Side-chain swaps in a minibinder against a DUF1566 domain-containing protein

The target is a DUF1566 domain-containing protein from Pseudomonadota.

Target sequence: MLPATSLRVPRLLLWSLLAGAPLHAQTATGAATPQLQLSADGSEVHDLRARLAWPRCLQGMQWRQQRCEGTPQRLSYREAQKLAQSLQQADGLRWRLPRAKELQRLRQQAAPGDEATLLPGVPGDWHWTGTAAVNAAAVNPYSYDQTGPARNRLAAQQAWAVDWATGRADGETGRANLLLVRLVRPLPAP

Starting binder sequence: DLNFNFSEDQSPEELRRTIREMAEEMGVTLSDDEVEALYESVLEAIEDGLSDMIPAMLRKILEAAA

In silico complex, binder last:
């Protein structure tokens, strides 16, 4: 005497147990950027294609214990230029403000999801660039021959900046503004 | 307002002429040295892919010079 309950195991139950794996795999594969390598002490990101070395920490922070400690410093354009000169004098490396395209490239290569890992603590805000300011010395090279203070009517009161939140550049930013700074240096030829 | 174009397609002479034309529209007569300084900035901005932003950059410089 068998009650004929032919309830087949529904194939649908096998699907609910297997759905979790794809999310973990996507997260793991999204962490690496093969074009950006870390320096031996982890303090720099090296772009081997562009031959550039970038500090992982914004100016005003320090690389310690595998992270950027402190608060980003905001500098005027003049202060940022003097900082690059000071670092060059201190370590003999060719520190400079990045070009707008170099900073935009770095932002793109740090891709959403990996930015906090590669460039810790970067605010979504304006950064100084070294893209072409008008060369005041080329316009008035003989200023000491004048009876009054030398004046160059094309002396730029502005410079190019890049917004880290959007990647847009602006060429009308007044030089007295206090912006974020990430200096860059060339990597030696291989 | 005139459409001022700064692109890689323009000759050095065309770029310099456009700089002078913008300045003249704004009542600024540039010396040759002034044109060369602006031209060098324009070239670097073009190299950085900022061609669309060059007119705004130049207008702000020339407004201060006027």
């Amino acid at each position: 005497m068998l009650p004929a309950t032919s309830l087949r195991v529904p194939r649908l139950l096998l699907w609910s147990l297997l759905a979790g794996a794809p999310l973990h795999a996507q997260t793991a594969t999204g962490a690496a950027t093969p074009q950006l390598q870390l320096s031996a002490d982890g303090s720099e990101v090296h772009d081997l294609r562009a031959r550039l070395a970038w500090p992982r920490c914004l100016q005003g922070m320090q690389w310690r214990q595998q992270r950027c400690e402190g608060t980003p410093q905001r500098l005027s354009y003049r202060e940022a230029q003097k900082l690059a000169q000071s670092l060059q004098q201190a370590d003999g490396l060719r520190w400079r403000l990045p070009r707008a395209k170099e900073l935009q490239r770095l932002r793109q290569q740090a891709a959403p999801g990996d930015e906090a890992t590669l460039l810790p603590g970067v605010p979504g805000d304006w950064h100084w660039t070294g893209t072409a300011a008008v060369n005041a010395a080329a316009v008035n090279p003989y200023s000491y021959d004048q009876t009054g203070p030398a004046r160059n009517r094309l002396a730029a009161q502005q410079a190019w900046a890049v917004d880290w939140a959007t990647g847009r550049a602006d060429g009308e930013t007044g030089r007295a503004n206090l912006l974020l700074v990430r200096l860059v240096r060339p990597l030696p030829a291989p | 307002d005139l459409n001022f174009n700064f692109s890689e397609d323009q000759s050095p002479e065309e770029l310099r002429r456009t700089i002078r034309e913008m300045a003249e529209e704004m009542g600024v007569t540039l010396s040759d040295d002034e044109v060369e300084a602006l031209y060098e900035s324009v070239l670097e901005a073009i190299e950085d892919g900022l061609s669309d932003m060059i007119p705004a950059m130049l207008r702000k410089i020339l407004e201060a010079a006027a």

All structures and outcomes described here come from computation, and none has been measured in an experiment.

1. Should the binder carry A65D, its predicted affinity falls sharply below that of the incumbent (the best design so far, here the starting one). A65, at the end of helix 3, rests against the target's R153, and the variant has no reliable bound structure. Although aspartate could pair with arginine, it may be costly to shield from water here, and negative charge is unfavorable at a helix's C-terminus.

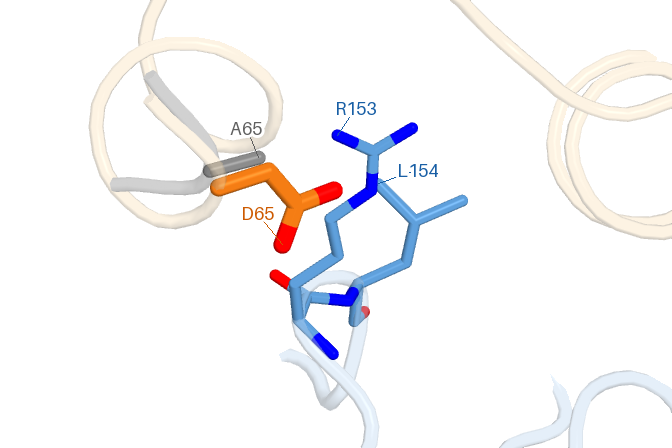
A65D overlaid on the incumbent's pose near target R153 and L154, with the old side chain gray, the new one orange and target residues blue. Here and below, any dashes link polar atoms that lie close in one sampled model; the discussion ignores those that don't recur across predictions.

2. If the binder is edited by T29E, L30D and E44T, it is expected to bind far less strongly. In the incumbent, the backbone of loop residue T29 hydrogen-bonds to target R153, which L30 only grazes. E44, in helix 2, forms a salt bridge with target R99 and hydrogen-bonds to the backbone of A132. The variant cannot be placed with confidence. Losing the salt bridge may contribute, but the swaps cannot be judged separately.

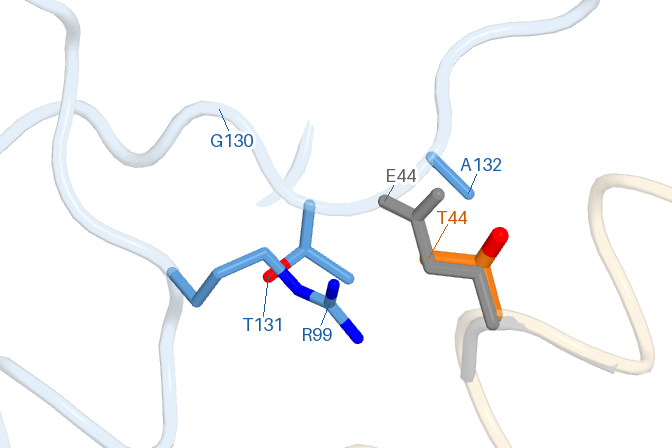
E44T overlaid on the incumbent's pose near target R99, T131 and A132.

3. Carrying M53F, the binder is predicted to attach about as firmly as before. Methionine and phenylalanine at this helix 3 position both lie against target W160, so the aromatic ring appears to add little. The incumbent keeps M53.

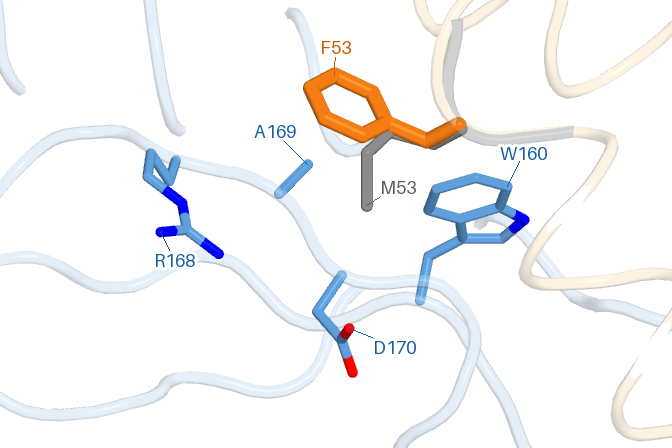
M53F beside target W160, A169 and D170.

4. With L50F, the binder's computed affinity falls. L50, in helix 3, packs against target W160 and A169, and phenylalanine extends that contact to A100 and T131. Binder S41 and M53 gain contacts with target A132 and D170, but binder D48 stops packing on R99 and A56 leaves E172. The larger ring may shift the binder at a net cost, and the swap is dropped.

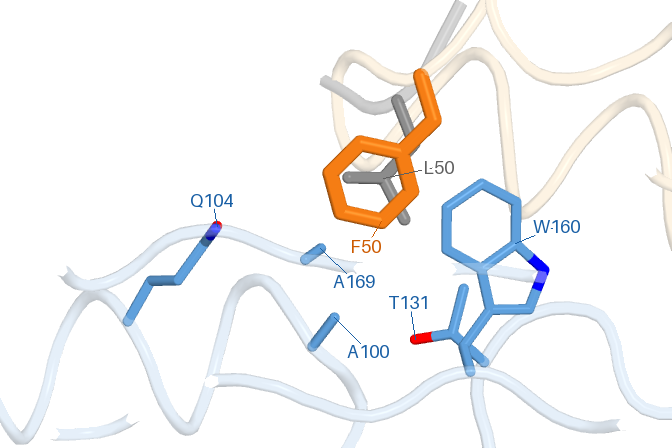
L50F among target A100, T131, W160 and A169.

5. If the binder is edited by E44D, it is predicted to bind more strongly. Aspartate keeps the salt bridge to target R99, along with the packing and hydrogen bond at A132. It gives up glutamate's packing on R99 and the hydrogen bond from its own backbone to that residue. A shorter, less flexible side chain may hold the same charge in place at lower cost. This variant becomes the incumbent.

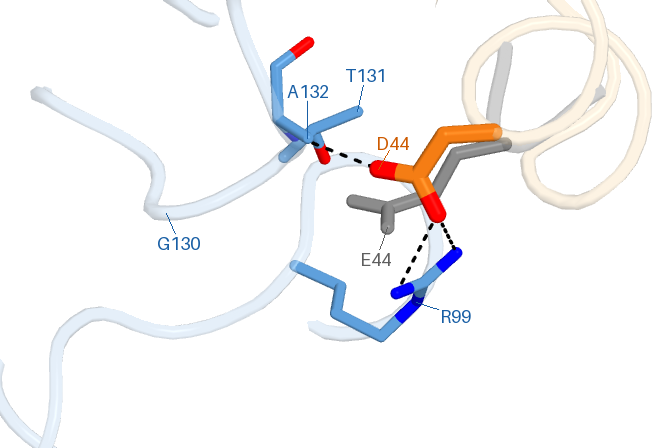
E44D beside target R99, T131 and A132.

6. Carrying L30M, the binder is expected to attach less firmly. Either residue at this loop position only brushes target R153, and binder D48 even gains a salt bridge to K101. These contacts do not explain the decline. L30 stays.

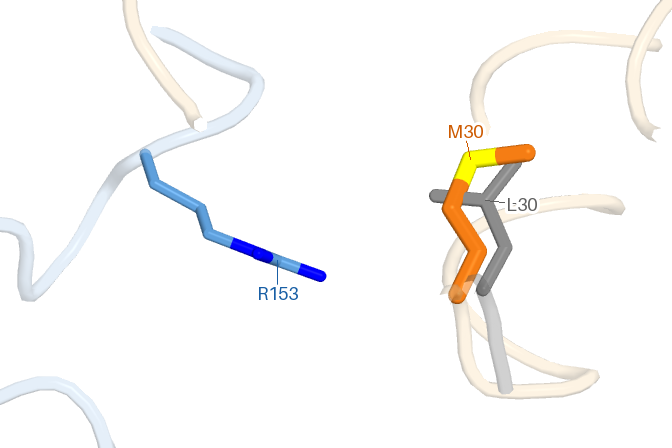
L30M near target R153.

7. Should the binder carry A45S, its modelled affinity drops steeply. A45, in helix 2, packs against target W160. Serine keeps that contact and adds a hydrogen bond to it, while binder S41 gains one to the backbone of A132. Nothing in these contacts accounts for the loss, a reminder that added hydrogen bonds do not guarantee improvement. The incumbent is unchanged.

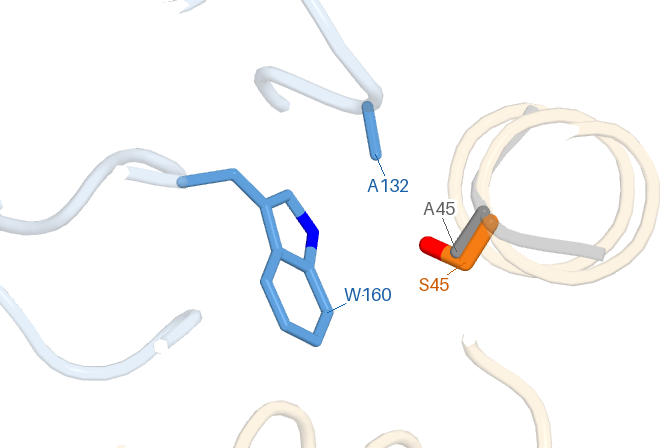
A45S beside target A132 and W160.

8. If the binder is edited by D48W, it is predicted to bind much less strongly. D48, in helix 2, fits against target R99, K101 and T131, forming a salt bridge with R99 and hydrogen bonds with T131 and the backbone of A100. No dependable complex emerges with tryptophan, which is uncharged and probably too bulky for this polar site.

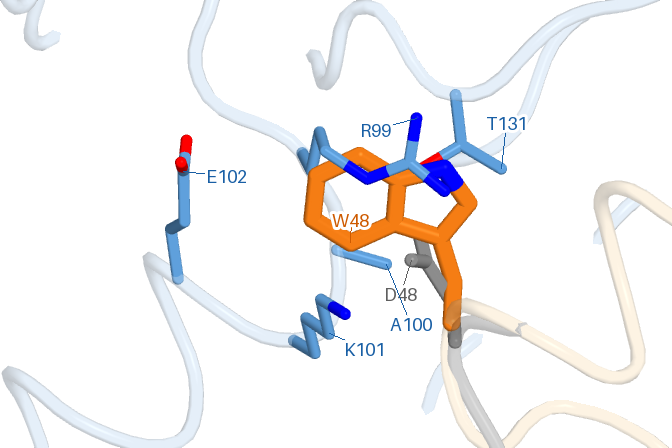
D48W overlaid on the incumbent's pose near target R99, A100, K101 and T131.

9. Carrying E40R, the binder attaches with roughly equal predicted firmness. E40, in helix 2, has no consistent contact with the target, and arginine only skims A138, while binder S41 gains a hydrogen bond to the backbone of A132. The position is probably peripheral enough to accept either charge. The incumbent keeps E40.

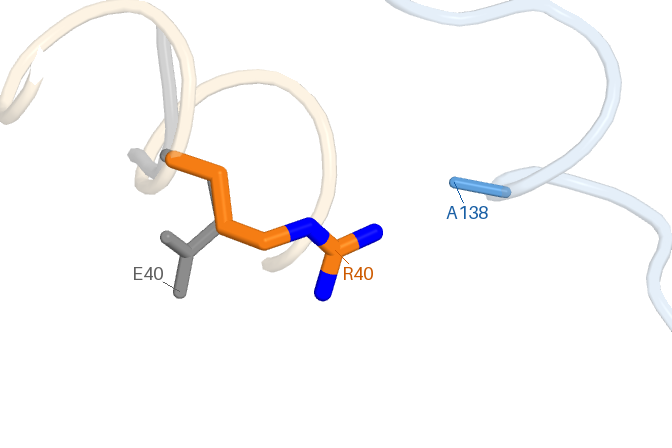
E40R near target A138.

10. Should the binder carry A45F, D48A and L50F, its expected affinity falls sharply. The swaps remove the polar side chain that links D48 to target R99, A100 and T131, and they enlarge two residues that face W160. The binding pose becomes uncertain. L50F is already unfavorable alone, and crowding and lost polar bonds may add to that, in unknown shares.

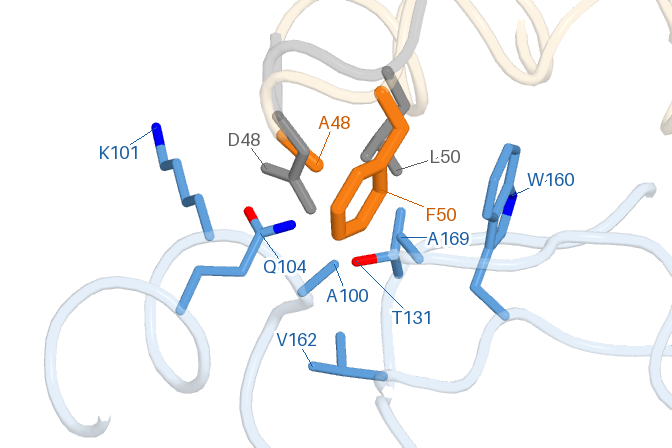
D48A and L50F overlaid on the incumbent's pose near target A100, K101, T131, W160 and A169.

11. If the binder is edited by L38H and E47P, it is computed to bind far less strongly. In helix 2, L38 makes a hydrophobic contact with target L154, and E47 forms a salt bridge with K101. The variant yields no trustworthy pose. Histidine is a more polar partner for leucine, while proline removes the charge and tends to disrupt helices, so either swap could be responsible.

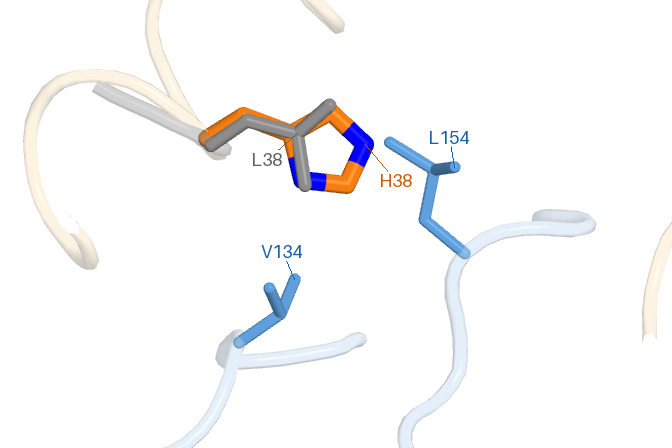
L38H overlaid on the incumbent's pose near target V134 and L154.

12. Carrying L50S, the binder is predicted to attach much less firmly. Serine is too small and polar to replace leucine against target W160 and A169, which may be why no reliable complex results. Together with variant 4, this suggests that position 50 needs a hydrophobic side chain of moderate size.

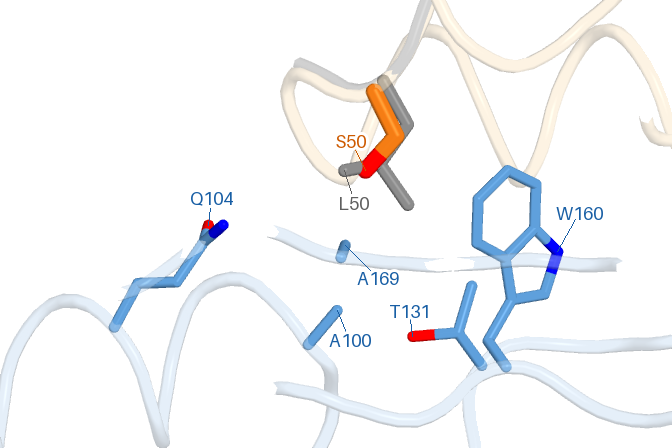
L50S overlaid on the incumbent's pose near target T131, W160 and A169.

13. Should the binder carry E40R, A45S and M53G, its predicted affinity rises. R40 makes no lasting contact, S45 again packs on and hydrogen-bonds to target W160, and G53 keeps only a trace of methionine's contact with that ring. On their own, E40R is about neutral and A45S strongly unfavorable, so the effect of a swap appears to depend on its companions. Removing the side chain at 53 may let W160 settle better against S45, but M53G is not tested alone. All three swaps pass into the new incumbent.

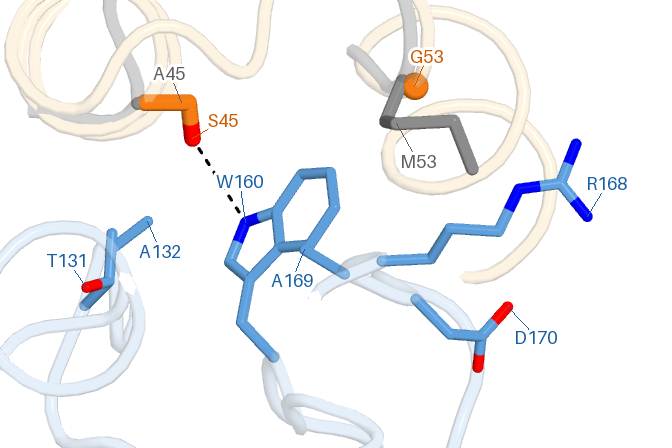
A45S and M53G around target A132, W160 and D170.

14. If the binder is edited by A37D, S45A and D48N, all in helix 2, it is expected to bind far less strongly. A37 packs on target V139, whereas aspartate only grazes V134. A45 loses the hydrogen bond to W160 and most of the packing. N48 keeps the packing and hydrogen bonds of D48 and adds a bond to the backbone of K101, but it cannot form the salt bridge to R99. Binder E47 picks up a salt bridge to R99, while the backbone of D44 loses a hydrogen bond to it that is present in this incumbent. Any of these losses could matter, and none of the swaps is kept.

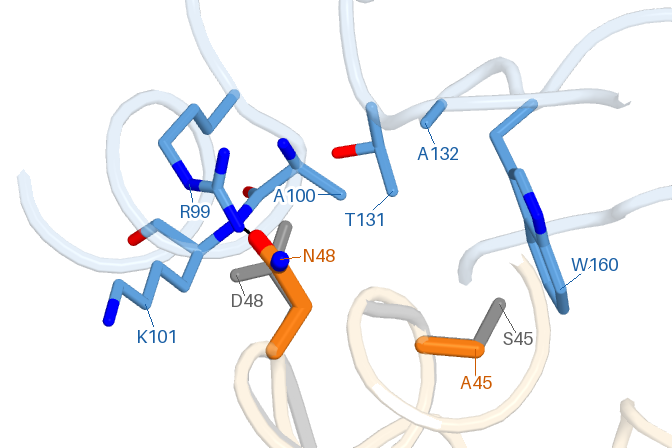
D48N and S45A among target R99, A100, K101, T131 and W160.

15. Carrying E34D and S41N, both in helix 2, the binder is predicted to attach more firmly. D34 still packs on target L154 but loses glutamate's salt bridge to R153. N41 packs on target A132 in place of serine's hydrogen bond to its backbone. Elsewhere, binder A37 gains contact with A136, and I61 leaves L154. Helix 2 may sit more snugly, though the contacts do not clearly explain the gain and neither swap is isolated. Both are carried forward.

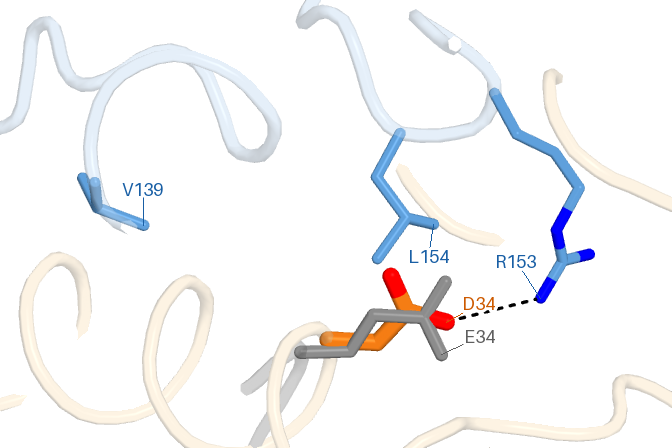
E34D near target V139, R153 and L154.

This last incumbent is the best design overall. It carries E34D, E40R, S41N, E44D, A45S and M53G, has a confidently modelled interface, and is predicted to bind far more strongly than the starting binder.

Final binder sequence: DLNFNFSEDQSPEELRRTIREMAEEMGVTLSDDDVEALYRNVLDSIEDGLSDGIPAMLRKILEAAA

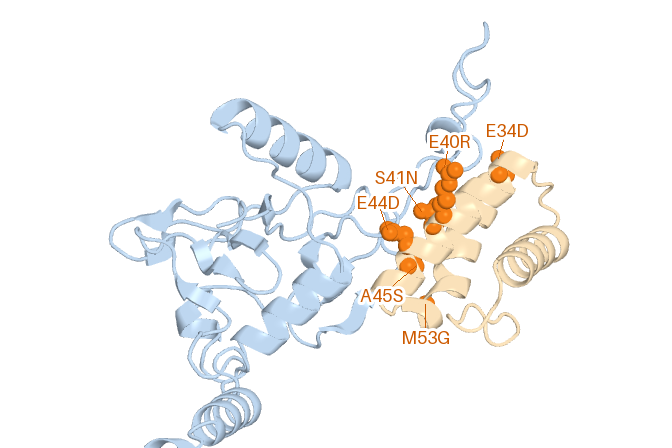
The final complex, with the target pale blue, the binder pale orange and the side chains that differ from the start shown as orange spheres.

The predictions favor a binder that meets the target's R99 and K101 with acidic side chains from helix 2. Aspartate is preferred to glutamate at 44, D48 supplies both charge and hydrogen bonds, and E47 pairs with K101. Around target W160, they favor leucine at 50, packing from M57, and a small residue at 45, with serine succeeding only alongside G53 and R40.

At the target's R153 and L154, the favored design uses the backbone of T29 and packing from L30, D34 and A65, and it does without the salt bridge from position 34. Binder A37 and N41 lie against target A136 and A132, while A56, K60 and I61 cover Q158 and E172. Position 40 tolerates either charge.

The predictions argue against tryptophan at 48, phenylalanine or serine at 50, aspartate at 65 and methionine at 30. Removing the charge at 44, 47 or 48 is also disfavored in every variant that does so, although other changes accompany it each time.